The target is the META domain-containing protein from Corynebacterium yudongzhengii.

Target sequence: MVCAAGLVATACGERPQAEAAIVGPTWTVTDAYREPGAPSALPPTVAGSVTMSFGESSVTATTGCGQLQAVVTFVDAGKPARAQDADALTVEDAELSEAGDCDDSARRVHSLVTEMFAAGETLDFSPQTHGELLISMTTHAVDNPSLRLATL

Starting binder sequence: SLKERIRDTFENSPLEEIFEFLEELKPEESADDVFELAVDVNGSYALQKLMAIRRSAEAKGEEEKAEKYEKRVERLKKAIRERAAQ

This is the structural model for those sequences.
Amino acid sequence: MVCAAGLVATACGERPQAEAAIVGPTWTVTDAYREPGAPSALPPTVAGSVTMSFGESSVTATTGCGQLQAVVTFVDAGKPARAQDADALTVEDAELSEAGDCDDSARRVHSLVTEMFAAGETLDFSPQTHGELLISMTTHAVDNPSLRLATL
Amino acid sequence: SLKERIRDTFENSPLEEIFEFLEELKPEESADDVFELAVDVNGSYALQKLMAIRRSAEAKGEEEKAEKYEKRVERLKKAIRERAAQ
């Protein structure tokens, strides 16, 4: 379909919000959901220090308490897919290193990230509008730990 | 002054209330100073709070408020990027 086709009213002057590229940018964790009904921004002491980067088969995270490196398989409807097209990921293997002392808030976020990205886990992978991304554990009823991420 | 109030709020109150405070400000009165001060204090925290306000407005169908906060989110992102480039 040609964008300038006059018979179809394509609104070339107004664009829907596009999803950000998954691979490439650094993603910052903006919200961590540990319990039902209590979503919250990260505490000020850790805001901006919890980040993730995605490759087509990898997730690397910095948590303020350490680093996580995971080998993953992105899937769409149960089949291997590119990260950009995925609706889930499966953690094949994960390695964790801790860099030193951290306060309780950073440790709690670190623990959540390492629980979610443990080998054998399957995580829902839901790109959102406005350059945001939601990653959730999928194996529990209403109490699914989740992370919301954003890129600049 | 407005700057002093914002700085006092950032220093003495939970930051999540800062951007409810900003919702009541007139844009002309607070535009550049508020965003520059937010970056100085904790730009990442300010950003996540503005994004949460926008998301809440979207979920409630409050389109005018959601658009206002989308613009505020984009202005804050610009300020963060410009500070990083200096």

All structures and binding outcomes here are computed predictions, and none comes from an experiment.

## Trial 1

Lys26Phe/Ser44Glu/Met51Leu gives a far better predicted binder than the starting design. In binder helix 4, Ser44 rests against target Ala47, and the longer Glu44 also reaches target Gly48. On the same helix, Met51 lies against target Glu132 and Ala150, whereas the branched Leu51 meets target Thr30. Position 26, in helix 2, has no lasting target contact with either side chain. Closer packing along helix 4 may help, but no edit can be credited alone. All three carry forward, and this design becomes the reference.

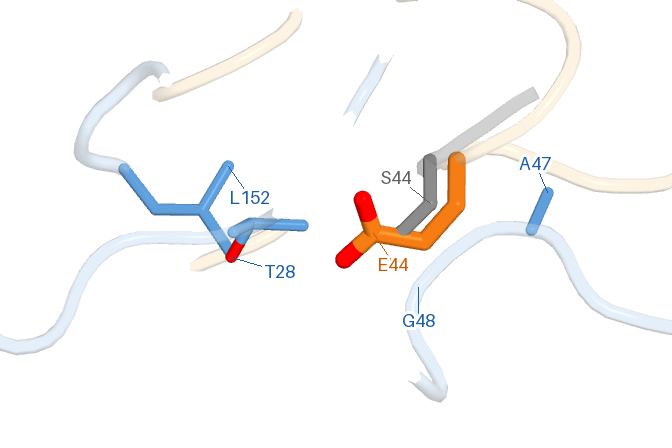
Ser44Glu, with the old side chain in gray, the new one in orange, and target Thr28, Ala47, Gly48 and Leu152 in blue. These views use one predicted model apiece and draw its polar contacts as dashes; only those that persist from model to model count as bonds in the text.

## Trial 2

With Glu44Asp/Leu47Val/Arg81Glu, predicted affinity decreases sharply, and the binder cannot be placed reliably on the target. In the reference, helix 4 sets Glu44 against target Ala47 and Gly48, while binder Leu47 only grazes target Leu152. Arg81, in helix 5, leans on that same leucine. Every replacement is shorter, and Glu81 also reverses a charge, so the loss could have several sources.

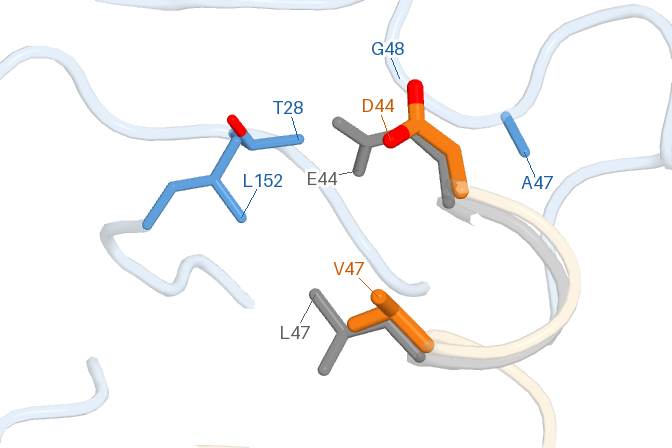
Glu44Asp/Leu47Val, overlaid on the reference pose, near target Ala47, Gly48 and Leu152.

## Trial 3

The modelled interaction gets much weaker with Glu44Ser/Ala46Pro/Leu51Met, leaving no dependable binding geometry. Two edits restore starting residues, replacing the side chains that meet target Ala47, Gly48 and Thr30. Binder Ala46 has no regular target contact, but proline lacks a backbone NH and could distort helix 4 there. That is a plausible cause, though the reversions may contribute.

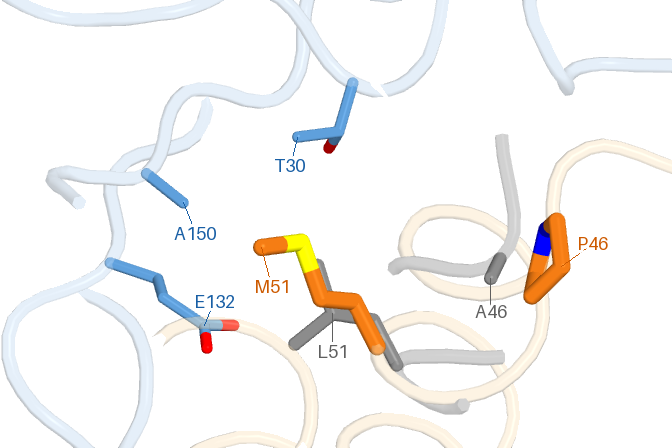
Leu51Met/Ala46Pro, superimposed on the reference pose, with target Thr30, Glu132 and Ala150.

## Trial 4

Glu44Asp/Arg55Ser/Glu58Met, all in helix 4, makes a far poorer predicted binder whose position is uncertain. In the reference, Arg55 forms salt bridges with target Asp31 and Glu132, and lies against target Arg148 despite their like charges. Binder Glu58 hydrogen-bonds to target Thr129 and His130. Serine cannot form salt bridges and methionine is a poor hydrogen-bond partner, so this polar network probably suffers, although Asp44 is also present.

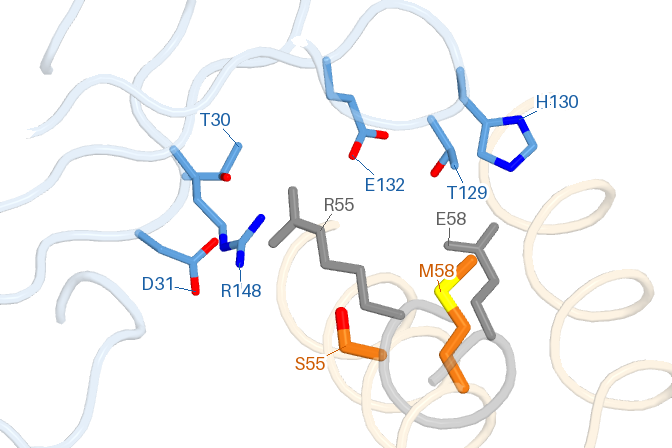
Arg55Ser/Glu58Met, laid over the reference pose, with target Asp31, Thr129, His130, Glu132 and Arg148.

## Trial 5

Leu47Phe/Leu51Gln/Arg54Phe causes a large decrease in predicted affinity, and no trustworthy complex emerges. In helix 4 of the reference, Arg54 rests on target His130 and forms a salt bridge with target Glu132, a pairing phenylalanine cannot keep. Gln51 puts a polar amide where leucine meets target Thr30, and Phe47 adds bulk at a glancing contact with target Leu152. Any of these could matter.

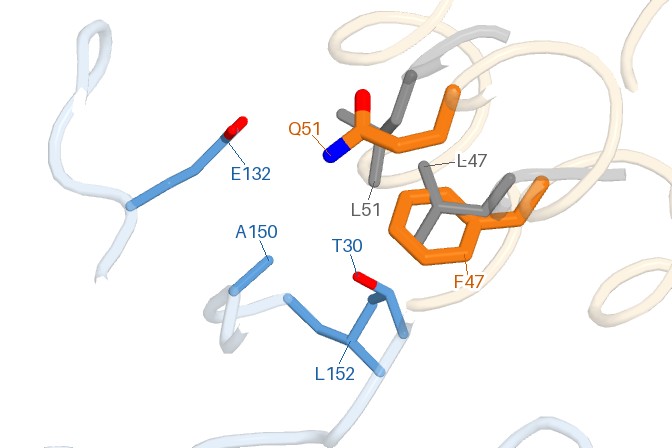
Leu51Gln/Leu47Phe, overlaid on the reference pose, near target Thr30, Glu132, Ala150 and Leu152.

## Trial 6

Tyr45Trp/Arg55Lys/Arg81Ala weakens the modelled interaction greatly, and the binder's placement becomes unreliable. Binder Tyr45, in helix 4, normally lies against a target loop at Pro43, Pro44 and Ala47, where the larger tryptophan may fit less well. Lys55 keeps the charge but lacks the broad guanidinium group that spans target Asp31 and Glu132. Ala81 removes most of a side chain that touches target Leu152. Their effects cannot be separated.

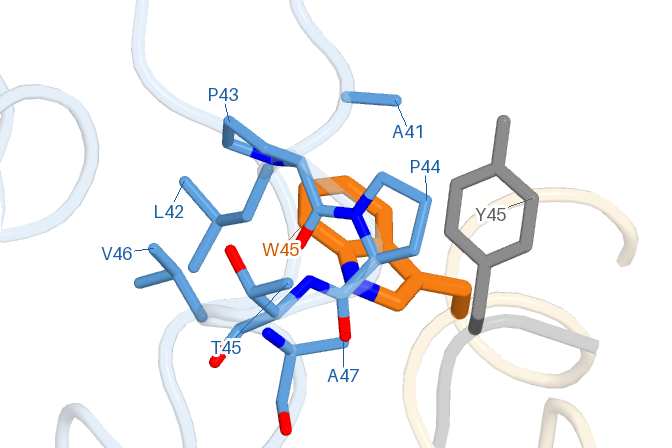
Tyr45Trp, superimposed on the reference pose, beside target Leu42, Pro43, Pro44 and Ala47.

## Trial 7

Predicted affinity increases with Pro27Glu. Neither residue at this helix 2 position stays in touch with the target, so the contacts do not explain the gain. Glutamate frees the backbone from the proline ring and adds a negative charge, which might act through the binder's own fold. The edit is kept in the new reference.

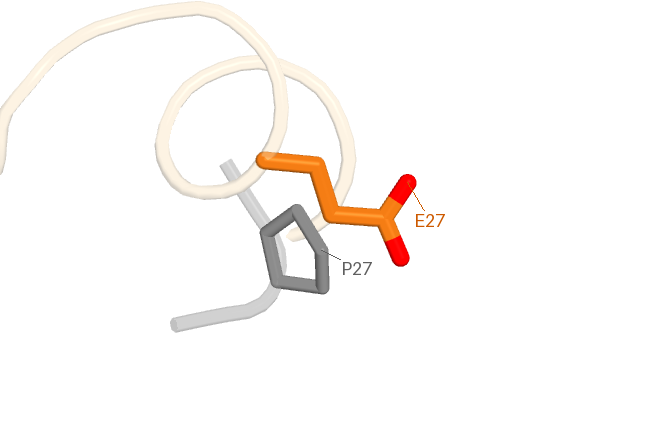
Pro27Glu, with no target residue near enough to be drawn.

## Trial 8

The Tyr45Asn/Gln48Leu/Glu70Tyr variant is a much poorer predicted binder, with no well-defined binding mode. In the reference, Gln48 of helix 4 sits against target Thr30 and Leu42 and hydrogen-bonds to the latter's backbone, a bond the leucine side chain cannot make. Asn45 gives up the ring that covers the target prolines. Tyr70 puts a bulky ring in helix 5, where Glu70 touches and hydrogen-bonds to target His130. The damage may be shared among these sites.

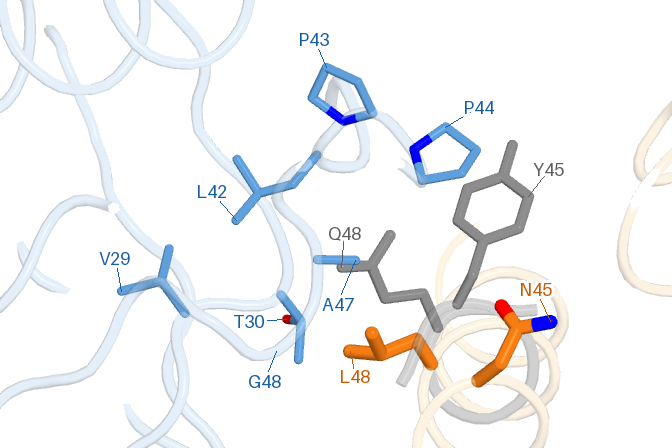
Gln48Leu/Tyr45Asn, with target Thr30, Leu42, Pro43, Pro44 and Ala47.

## Trial 9

With Gln48Asn/Arg55Gln, the modelled interaction gets weaker, and the binder adopts a different pose. Asn48 keeps the contacts with target Thr30 and Leu42, including the backbone hydrogen bond, and also touches target Ala47. Neutral Gln55 loses the salt bridges to target Asp31 and Glu132 and the contact with target Arg148, meeting target Thr51 instead. The lost charge pairing looks the likelier cause, though the shorter Asn48 could also shift the binder.

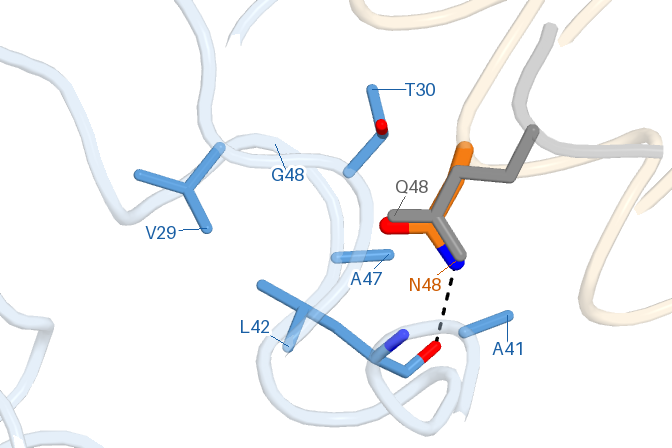
Gln48Asn, with target Thr30, Leu42, Ala47 and Gly48.

## Trial 10

Predicted affinity decreases steeply for Tyr45Glu/Arg54Lys/Glu70Asn, which has no convincing position on the target. Glu45 brings a charge to the nonpolar patch of target Pro43, Pro44 and Ala47. Lys54 and Asn70 alter residues that both touch target His130 in the reference. Lysine could in principle still pair with target Glu132, and asparagine can still hydrogen-bond, but any such compensation appears insufficient here.

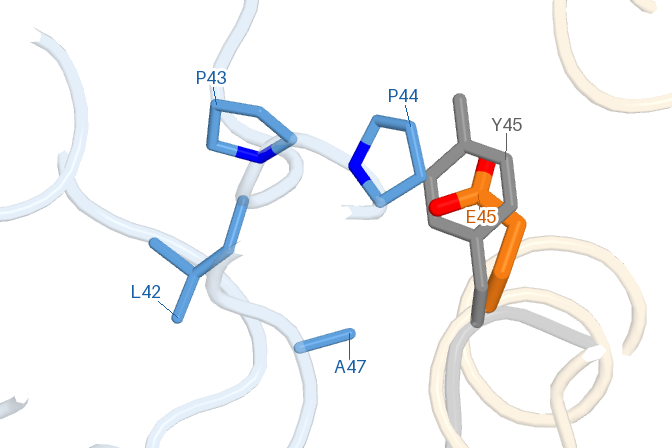
Tyr45Glu, laid over the reference pose, beside target Leu42, Pro43, Pro44 and Ala47.

## Trial 11

Glu70Asp/Lys77Glu, both in helix 5, yields a far poorer predicted binder that cannot be positioned with confidence. In the reference, Lys77 hydrogen-bonds to the backbone of target Thr151 and rests against target Leu152. Glutamate cannot donate a hydrogen bond to a backbone carbonyl, and may be repelled if the end of the target chain carries a negative charge. Asp70 keeps its charge but may fall short of target His130.

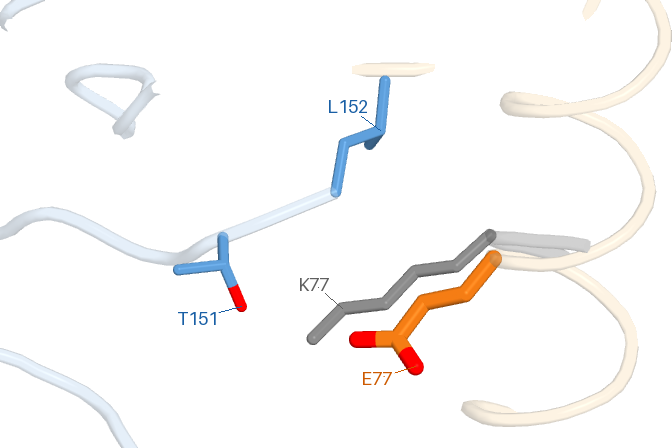
Lys77Glu, overlaid on the reference pose, next to target Thr151 and Leu152.

## Trial 12

Tyr45Leu on its own makes the modelled interaction much weaker. Where tyrosine covers target Pro43, Pro44 and Ala47, leucine reaches only Pro44. The nearby binder loop residue Asn42 also loses its hydrogen bond to the backbone of target Pro44. Hydrophobicity alone therefore seems insufficient. The flat tyrosine ring probably suits the proline surfaces and helps hold the neighboring hydrogen bond in place.

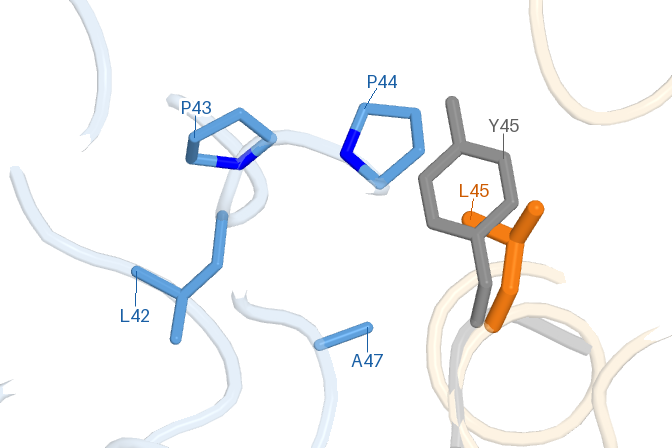
Tyr45Leu, with target Leu42, Pro43, Pro44 and Ala47.

## Trial 13

Glu44Asp/Leu51Lys/Glu70Lys brings a large decrease in predicted affinity and leaves the binding geometry unresolved. Asp44 shortens the side chain beside target Ala47 and Gly48, and Lys51 introduces a charge where leucine meets target Thr30. Lys70 reverses the charge of the residue that hydrogen-bonds to target His130. The two lysines make the more drastic chemical changes, but neither is tested alone.

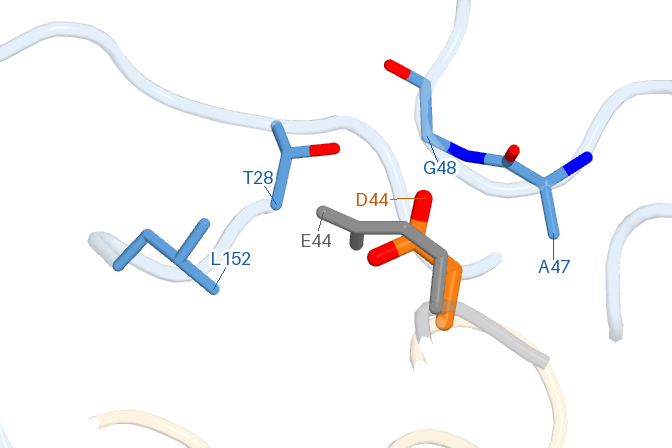
Glu44Asp, superimposed on the reference pose, near target Thr28, Ala47, Gly48 and Leu152.

## Trial 14

A much poorer predicted binder results from Glu44Asp/Tyr45Lys/Glu70Ile, again without a reliable placement. Lys45 replaces the ring on the target prolines with a flexible, charged chain, and Ile70 cannot offer a side-chain hydrogen bond to target His130. Given Tyr45Leu, losing the tyrosine may be enough to explain the result. Asp44 has appeared only alongside other interface edits, so its own effect is unknown.

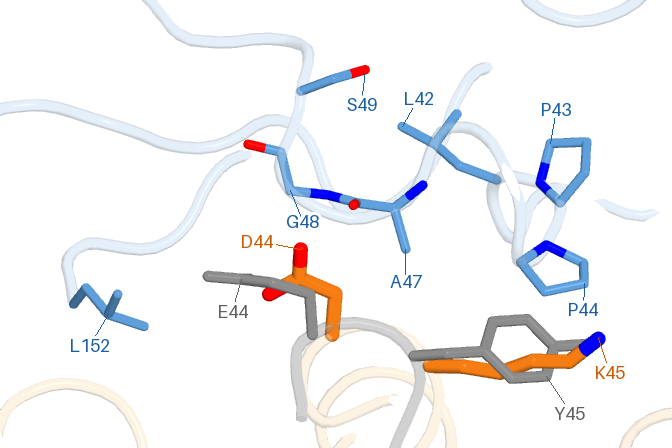
Glu44Asp/Tyr45Lys, laid over the reference pose, with target Pro43, Pro44, Ala47 and Gly48.

## Trial 15

The modelled interaction gets stronger with Phe19Tyr/Glu44Gly. Position 19, in helix 2, gains a hydroxyl but has no persistent target contact before or after. Gly44 only brushes target Ala47 and Gly48, against which glutamate rested. Reduced contact does not itself explain a gain, and either edit could be responsible, but a long side chain at binder position 44 appears unnecessary. Both edits carry into the new reference.

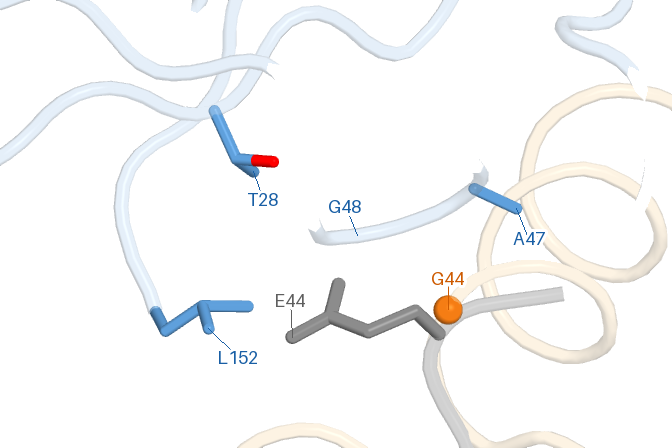
Glu44Gly, with target Thr28, Ala47, Gly48 and Leu152.

## Trial 16

For Gln48Phe/Arg54Thr, predicted affinity decreases greatly, and the binder has no dependable position. Phe48 cannot reproduce the glutamine's hydrogen bond to the backbone of target Leu42, and may crowd target Thr30. Thr54 is short and uncharged, so it cannot replace the arginine that rests on target His130 and pairs with target Glu132. Either loss could account for the result.

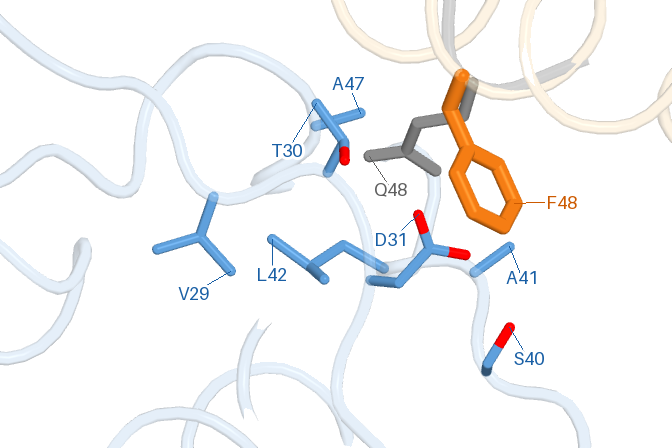
Gln48Phe, overlaid on the reference pose, near target Thr30, Asp31, Leu42 and Ala47.

## The resulting design

The best design is the reference from trial 15, a far better predicted binder than the start, with a confidently modelled interface. It differs from the starting sequence by Phe19Tyr/Lys26Phe/Pro27Glu/Ser44Gly/Met51Leu.

Final binder sequence: SLKERIRDTFENSPLEEIYEFLEELFEEESADDVFELAVDVNGGYALQKLLAIRRSAEAKGEEEKAEKYEKRVERLKKAIRERAAQ

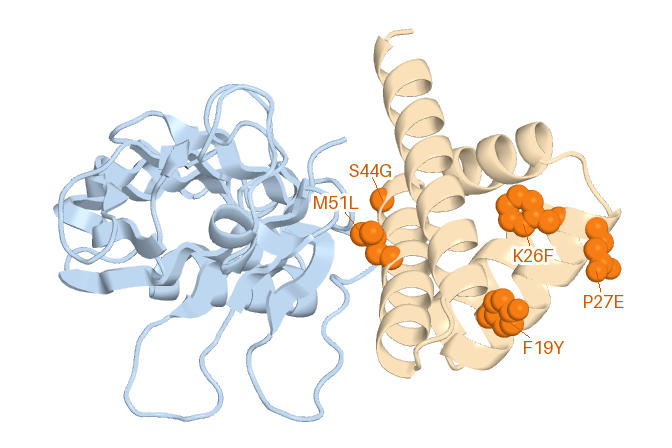
The whole final complex, with the target in pale blue, the binder in pale orange, and side chains that differ from the start as orange spheres.

## What the predictions favor

Binder helix 4 carries most of the interface. The clearest preference is for Tyr45, whose ring covers target Pro43, Pro44 and Ala47, while binder Asn42 bonds to the Pro44 backbone and binder Glu11 touches the same proline. The other interface preferences rest on combined edits and are less certain. They point to an amide at binder position 48, preferably glutamine, for the backbone of target Leu42, and nonpolar Leu51 against target Thr30. Binder position 44 can be as small as glycine.

On the polar side, the predictions favor binder Arg54 and Arg55, paired in the final design with target Glu132 and Asp31 respectively, and binder Glu58 and Glu70 beside target His130. From helix 5, Lys77, Ile80 and Arg81 gather around target Leu152, with the lysine and arginine hydrogen-bonding to the backbone of target Thr151 and Leu152.

The changes to avoid, on these predictions, are replacing binder Tyr45 or Glu70, shortening or neutralizing the arginines, and placing proline within helix 4. Hydrophobic residues at binder position 48, polar ones at 51 and acidic ones at 77 or 81 also occur only in poorer predicted binders. Positions away from the interface remain worth exploring, since Pro27Glu increases predicted affinity without a lasting target contact.